Interviewer: A lone tryptophan sits among the helices of this binding site, on a tail assembly chaperone from Budviciaceae.

The target sequence is: MQVETFIIGNREYTAKKMNAFDAGRFLLKIKNIAAPALTAFAQADNANDVNLFELFSGLDEEAHEKVIFPILAASAVYSIEDKRKVASITDMNMCFNVDTLLDFYLLVWEVLKMNFAPFIERASTHFGYQDIEQAASE

The starting minibinder is: MTEEQKKVSDSLFAAKLLVYLFWNNGSAEEQRLALEVYREAIEAAEKHGVLSTEEKAKETAVLNKLLAAFVKRNQ

Computed backbone of the complex, before any changes:
């Protein structure tokens, strides 16, 4: 039930954490689009810089429809100023334009962090990738 | 809180997520690349003050175990 607020490009958005089933389902789907992001990270000439737009710039239309927009929908992302959900191509076009395209991807990124950063941190801290250690011991 | 620190923090999160996503479901090359990104992100995070020395040591310990496992499973 906790609602988070994001201010991006002087505009205000709200979102909430998705339920556990959706979170698990979307982690699997994020893998399907993560290879372009990994390639962009690996090809960066400046190893210490990450451009969030580059992370998303390689995504195709299918990744938007099957992964990005459903994640935004599952988090009930809402634009305060536009009084509109942000969960579809139509919503994206109504809330953003060519001059604010980066802001849309910043919003996507904040929603991903809200949903998955606690899980990734807990997995690292409490389990220490224990399944990986077991595999290495064999 | 600086813009640069935020980018570096985001990079560390992304790297850890990529390792998680590919470890059991990626090719050896994808795993190798994700581990390289993770190492670089740890170094950047300490350099820019996103990780303390103690936090870097914890992250590096995880990375070293993953590297050893990676070498063993692919050698």
């Amino acid at each position: 039930m906790q609602v988070e607020t994001f201010i991006i490009g002087n505009r205000e958005y709200t979102a909430k954490k998705m339920n556990a089933f959706d979170a698990g389902r979307f982690l699997l789907k994020i893998k399907n689009i993560a290879a372009p992001a990994l390639t962009a990270f690996a090809q960066a000439d400046n190893a210490n810089d990450v451009n969030l737009f580059e992370l998303f710039s390689g995504l195709d239309e299918e990744a938007h429809e099957k992964v990005i927009f459903p994640i935004l929908a599952a988090s009930a992302v809402y634009s305060i100023e536009d009084k509109r959900k942000v969960a579809s191509i139509t919503d994206m076009n109504m809330c953003f334009n060519v001059d604010t395209l980066l802001d849309f991807y910043l919003l996507v990124w904040e929603v991903l962090k809200m949903n998955f950063a606690p899980f990734i941190e807990r997995a690292s801290t409490h389990f220490g990738y224990q399944d990986i250690e077991q595999a290495a011991s064999e | 809180m600086t813009e640069e620190q935020k980018k570096v923090s985001d990079s560390l999160f992304a790297a850890k997520l990529l390792v998680y996503l590919f470890w059991n479901n990626g090719s050896a090359e994808e795993q190798r690349l994700a581990l390289e990104v993770y190492r670089e992100a740890i170094e950047a995070a300490e350099k820019h003050g996103v990780l303390s020395t103690e936090e870097k040591a914890k992250e590096t310990a995880v990375l070293n175990k993953l590297l050893a496992a990676f070498v063993k499973r692919n050698q």

How do they meet?

Designer: The binder has three helices, and the first supplies most of the contact. Its Asp10 and Phe13 meet that tryptophan, target Trp109, while its Leu18 rests on target Leu38 and Phe41. All structures and binding effects here are computed estimates, untested by experiment.

Interviewer: Take the starting binder as the reference, to be replaced whenever a mutant beats it. Would K16M/W23F/K65H/L66V be predicted to bind more weakly or more strongly?

Designer: Far more weakly, by prediction. In binder helix 1, Met16 still touches target Glu121 but cannot keep lysine's salt bridge. Binder Phe23 reaches target Phe127, and His65 meets target Gly128 and Ile132, while Val66 only grazes target Ser124. The lost charge pair may matter, but no edit is isolated.

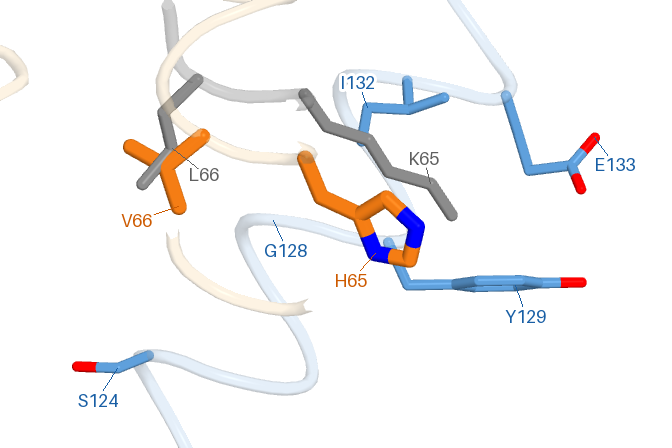
K65H/L66V near target Ser124, Gly128 and Ile132, with old side chains gray, new ones orange and target residues blue. Throughout, dashed lines are the polar contacts of just the one model drawn; only those that persist from model to model count as bonds in the text.

Interviewer: Is V8I/L35S/V62K/N64K modelled as a poorer binder than the reference?

Designer: No, it is predicted to be better, and becomes the reference. In helix 3, Val62 had no steady contact; Lys62 forms a salt bridge with target Glu121, hydrogen-bonds to Ser124 and lies against Thr125. Binder Ile8 fits more closely against target Asn48, while positions 35 and 64 stay off the interface. Lysine's reach and charge plausibly help, though all four edits arrive together.

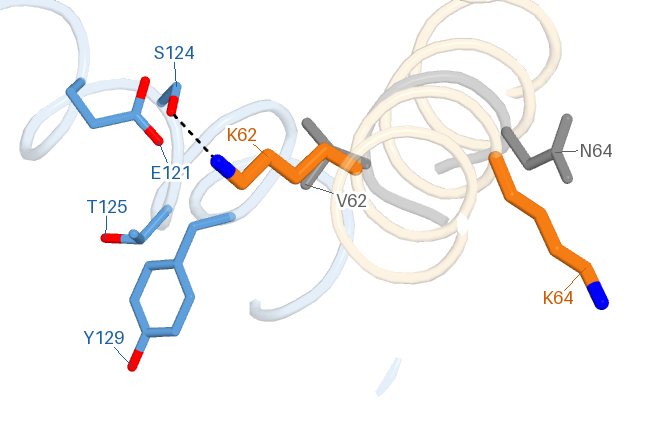
V62K/N64K with target Glu121, Ser124 and Thr125.

Interviewer: Any computed binding penalty from E3K/Y38F?

Designer: None; the prediction is a bonus, and both edits join the reference. Position 38, in helix 2, sheds its hydroxyl and keeps its ring against target Phe127. Position 3 stays out of contact, but nearby Lys6 pairs with target Glu110 and Lys7 meets target Asp49. Either edit could be responsible.

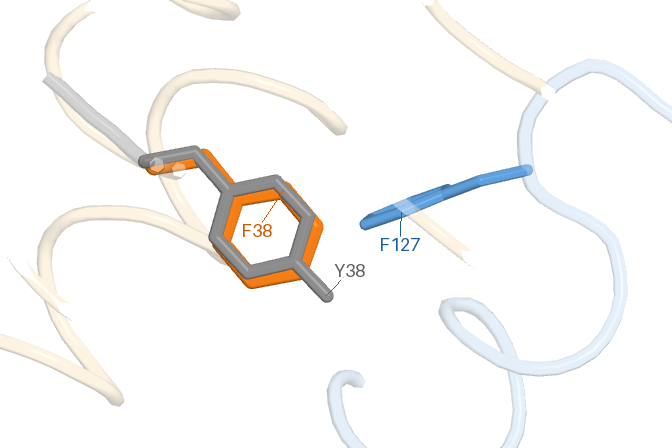
Y38F beside target Phe127.

Interviewer: Is N25E/V37I/A44E/L66V expected to bind less well?

Designer: Yes, weaker binding is predicted. In the binder's loop, Glu25 trades asparagine's backbone hydrogen bond and packing with target Lys31 for a salt bridge. Binder Ile37 leaves target Phe41 for Gln43, keeping Ala42, which may cost hydrophobic contact. Binder Val66 still meets target Phe127, and Glu44 has no partner.

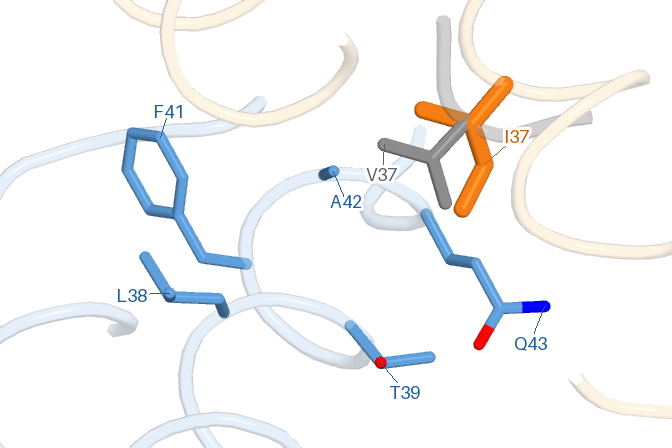
V37I with target Phe41, Ala42 and Gln43.

Interviewer: Would A14L/A28P be expected to bind more weakly or more strongly?

Designer: Probably neither; the predictions are roughly equal, so the reference stays. Leu14, in helix 1, touches target Phe41 and Trp109 just as alanine does, and position 28 remains outside the interface. There seems to be room for the larger side chain, but no reward.

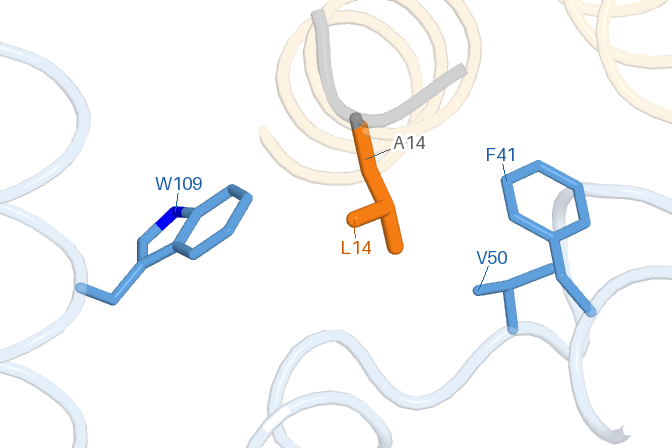
A14L with target Phe41, Val50 and Trp109.

Interviewer: Is K6I/L17F/L21F/V37I modelled as a poorer binder?

Designer: Yes, far poorer in the prediction. Binder Phe17 spreads beyond target Ile120 to Leu27, Ile30, Phe116 and Phe119, and binder Phe21 adds target Ala34. But Ile6 loses the salt bridge to target Glu110, Ile37 loses target Ala42, and binder Lys16 loses its bridge to target Glu121. The bulky rings may disturb how helix 1 sits, despite touching more residues.

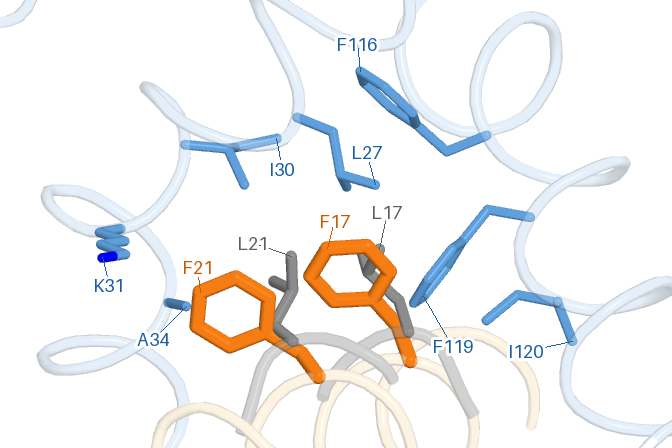
L17F/L21F with target Leu27, Ile30, Lys31, Phe116 and Ile120.

Interviewer: Any penalty from E30Q/E59W/A69I/R73E?

Designer: Yes, a large predicted penalty. Reversing the charge at binder position 73 removes its salt bridge to target Asp131. Trp59 settles on target Ser124, and binder Lys62 loses its bonds to that serine and Glu121, perhaps through crowding. Ile69 moves from target Asp131 to Gly128 and Gln130, while binder Gln30 keeps target Leu38.

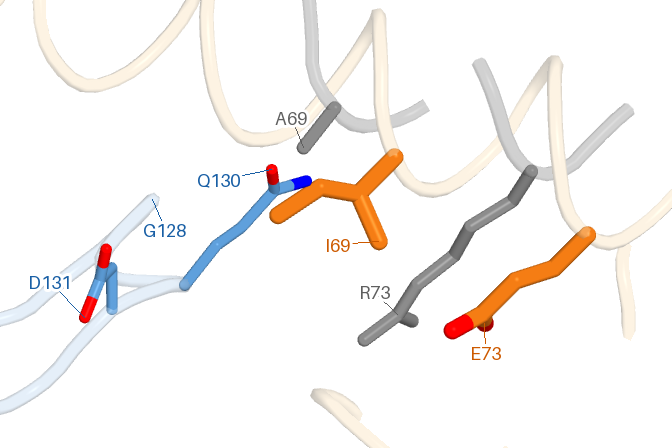
A69I/R73E with target Gly128, Gln130 and Asp131.

Interviewer: Would one expect F22W/E59R/A68L/A69K to bind less well?

Designer: Yes, much weaker binding is expected. This mutant cannot be placed reliably on the target, so there are no new contacts to interpret. In the reference, binder Phe22 lies on target Ala34, Ala35 and Leu38. Tryptophan might be too big there, but the helix 3 edits could also be responsible.

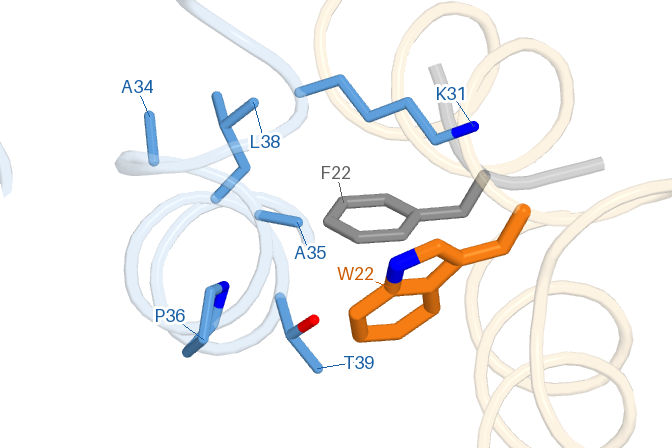
F22W with target Ala34, Ala35 and Leu38.

Interviewer: Would K16R/N24D be predicted to weaken binding or strengthen it?

Designer: Weaken it greatly, the modelling suggests. Arg16 keeps the positive charge but only rests against target Glu121, without lysine's salt bridge or its contact with target Phe127. Binder Phe13 also loses target Ile120. Loop position 24 has no steady contact either way, which points toward the arginine without proving it.

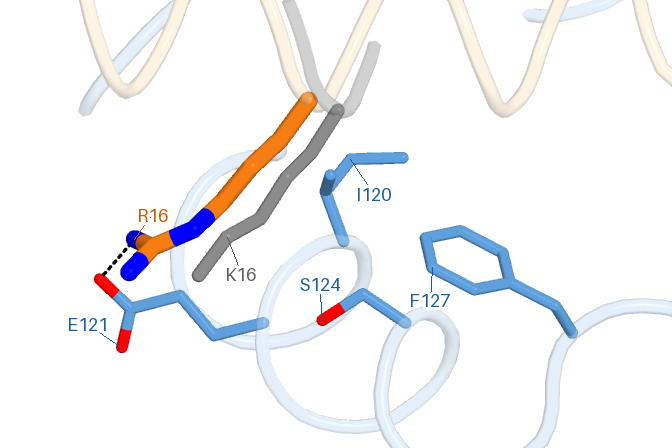
K16R with target Ile120, Glu121 and Phe127.

Interviewer: Is L18Y/K62V/K65E/L66V poorer than the reference?

Designer: Yes, it is predicted to be much poorer. Val62 still touches target Ser124 but gives up lysine's hydrogen bond and salt bridge. Glu65 loses target Ile132, while Val66 keeps target Phe127. In helix 1, the larger, more polar Tyr18 leaves target Phe41 for Thr39 and Ala42. Both polar and hydrophobic anchors seem to suffer.

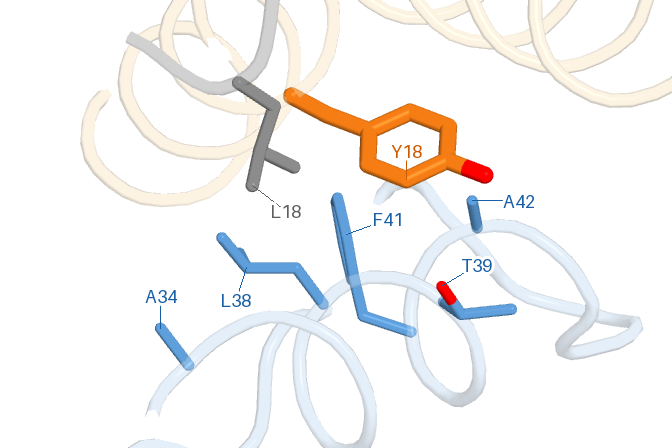
L18Y with target Leu38, Thr39, Phe41 and Ala42.

Interviewer: Any predicted binding cost from K16R/F22Y/E30D/L66V?

Designer: Yes, a heavy computed cost. Each edit looks conservative, yet the binder shifts on the target. Arg16 meets target Ile120 instead of pairing with Glu121, Tyr22 loses target Ala34 and Leu38, and the shorter Asp30 also loses that leucine. Val66 stays on target Phe127. Similar chemistry apparently does not ensure a similar fit.

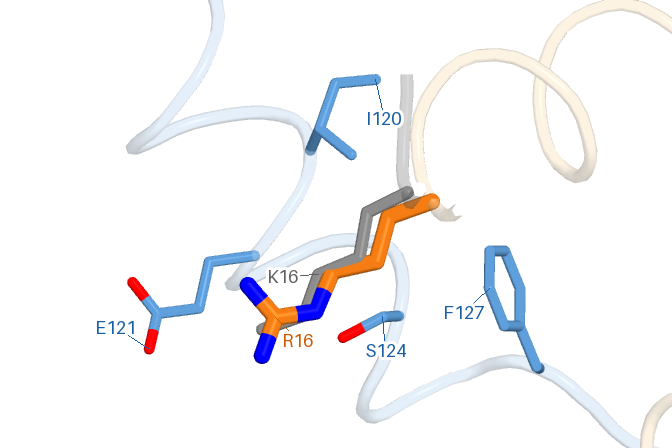
K16R near target Ile120, Glu121, Ser124 and Phe127.

Interviewer: Is N25L/E40R/K62F/L66F expected to bind less well than the reference?

Designer: Yes, far weaker binding is predicted. Phe62 lies against target Tyr129 and cannot make lysine's polar bonds, while Phe66 moves from target Phe127 to Ile132. Binder Lys16 loses its salt bridge too, leaving target Glu121 without either lysine, a plausible cause. New contacts from binder Leu25 and Arg40 to target Leu28 and Ala47, respectively, do not compensate.

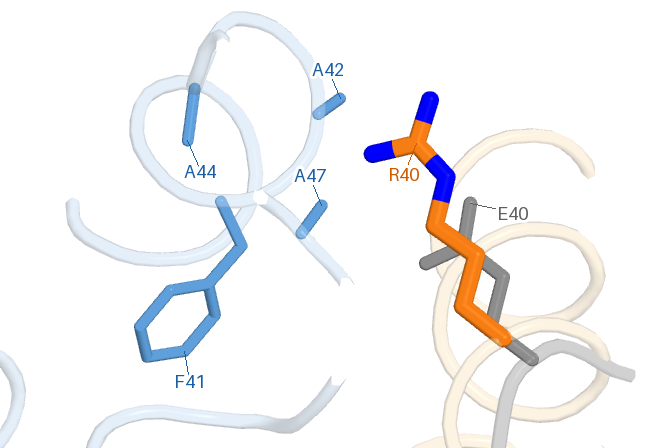
E40R with target Phe41, Ala42 and Ala47.

Interviewer: Would E4K/N25D be weaker or stronger, as modelled?

Designer: Probably neither; predicted binding is about equal, and the reference stands. Binder Asp25 only brushes target Lys31, without asparagine's backbone hydrogen bond, and position 4 remains out of contact. That hydrogen bond therefore looks dispensable, at least in this pairing.

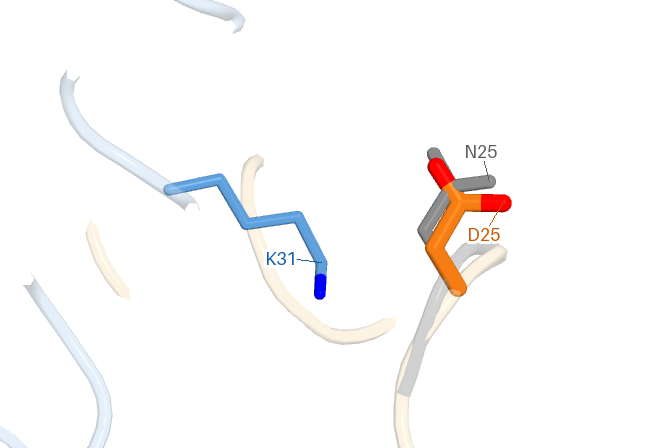
N25D beside target Lys31.

Interviewer: Is K16R/F22Y/L33R/K65E predicted to be a poorer binder?

Designer: Yes, far poorer as modelled. In helix 2, charged Arg33 replaces a leucine that sat on target Leu38 and Ala42, and it scarcely reaches Thr39. The binder shifts, its Tyr22 and Leu18 also lose target Leu38, and its Glu65 loses target Ile132. Arg16 does keep the salt bridge to target Glu121 here, so that bond alone seems insufficient.

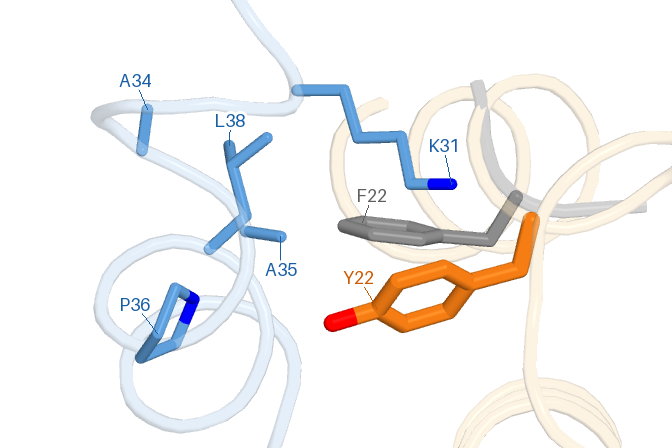
F22Y with target Lys31, Ala34, Ala35 and Leu38.

Interviewer: Any penalty from L66V/R73K?

Designer: None predicted, and no bonus either, so neither edit is kept. Val66 preserves the contact with target Phe127, while Lys73 drops arginine's salt bridge to target Asp131. That peripheral bridge appears optional, and L66V is probably not the main problem in the earlier mutants carrying it.

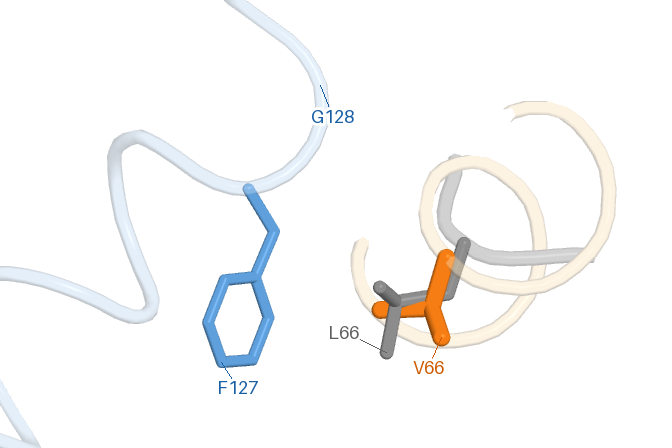
L66V with target Phe127 and Gly128.

Interviewer: Would one expect K7R/D10Y/L21D/K72N to bind less well?

Designer: Yes, far weaker binding is expected. No trustworthy arrangement emerges, so only the old contacts offer clues. Binder Asp10 hydrogen-bonds to target Trp109 and pairs with Lys113, a role that bulky, neutral tyrosine is unlikely to fill. The other edits change the binder's partners for target Asp49, Lys31 and Glu138, so the cause stays open.

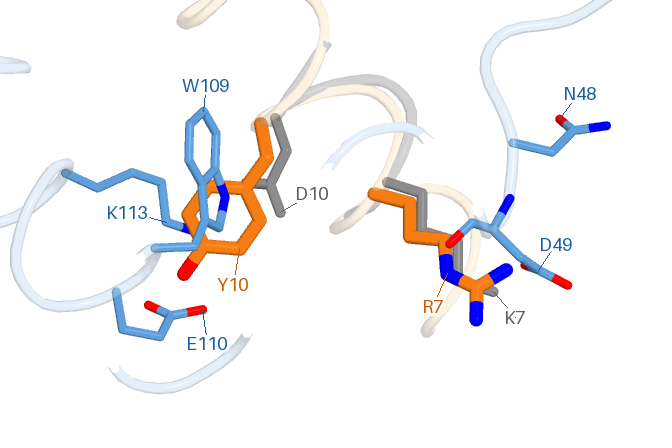
K7R/D10Y laid onto the reference pose, with target Asp49, Trp109 and Lys113.

Interviewer: Would L33Y/F38L be expected to bind more weakly or more strongly?

Designer: Much more weakly, by prediction. Binder Tyr33 leaves target Leu38 and Ala42 to touch Thr39 and hydrogen-bond with Gln43. The binder's new leucine at 38 loses target Phe127, and the whole binder shifts. The added hydrogen bond apparently cannot replace these hydrophobic contacts of helix 2.

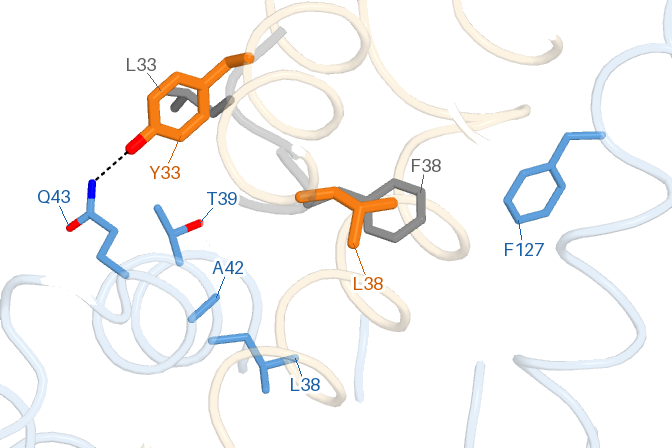
L33Y/F38L with target Leu38, Thr39, Gln43 and Phe127.

Interviewer: Is A14L/V37T modelled as a poorer binder?

Designer: No, it is predicted to be equivalent, and the reference stays. Leu14 again meets target Phe41 and Trp109. Binder Thr37, close to valine in shape, loses target Ala42 but keeps Phe41, suggesting that a little polarity is tolerated there.

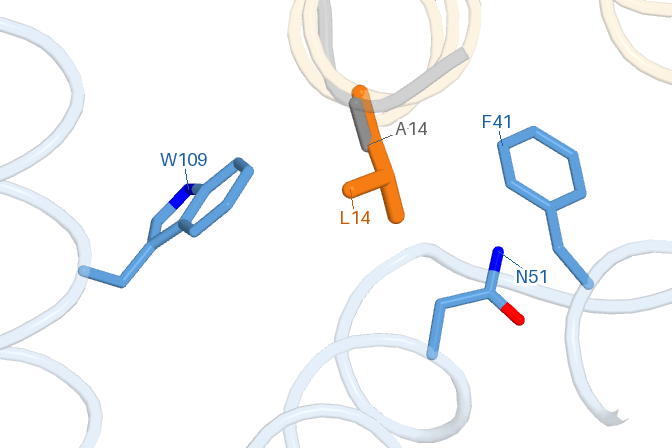
A14L with target Phe41, Asn51 and Trp109.

Interviewer: Which design is best overall?

Designer: The one carrying E3K/V8I/L35S/Y38F/V62K/N64K. It is predicted to bind far better than the start, with a confidently modelled interface.

Its sequence is: MTKEQKKISDSLFAAKLLVYLFWNNGSAEEQRLASEVFREAIEAAEKHGVLSTEEKAKETAKLKKLLAAFVKRNQ

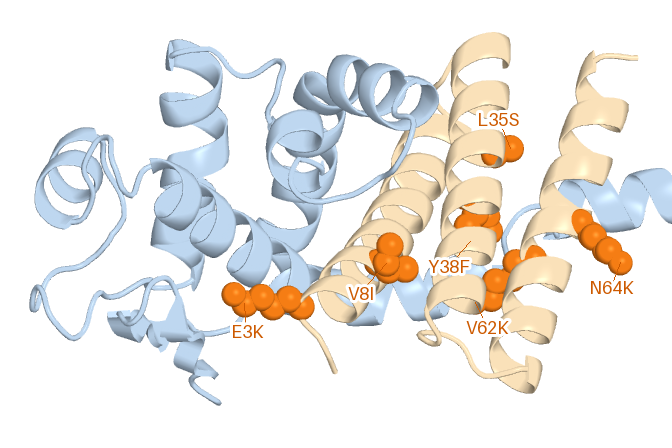
The final complex, with the target pale blue, the binder pale orange and side chains that differ from the start as orange spheres.

Interviewer: What does this target want from a binder?

Designer: The predictions favor a closely fitted hydrophobic face. Binder Phe13, Leu17 and Tyr20 gather around target Ile120. Binder Leu18, Phe22, Leu33 and Val37 cover the patch around target Leu38 and Phe41, and an aromatic ring at binder position 38 meets target Phe127.

Around that face, they favor complementary charges: binder Asp10 for target Lys113 and Trp109, binder Lys6 for target Glu110, and binder Lys16 and Lys62 for target Glu121. Binder positions 14, 25, 37, 66 and 73 accept some substitutions without predicted gain.

Because the edits come in groups, the warnings are inferences. The predictions argue against replacing binder Lys16, even with arginine, making position 62 hydrophobic, enlarging the side chains at 17, 18, 21 and 22, or putting large polar groups against target Leu38.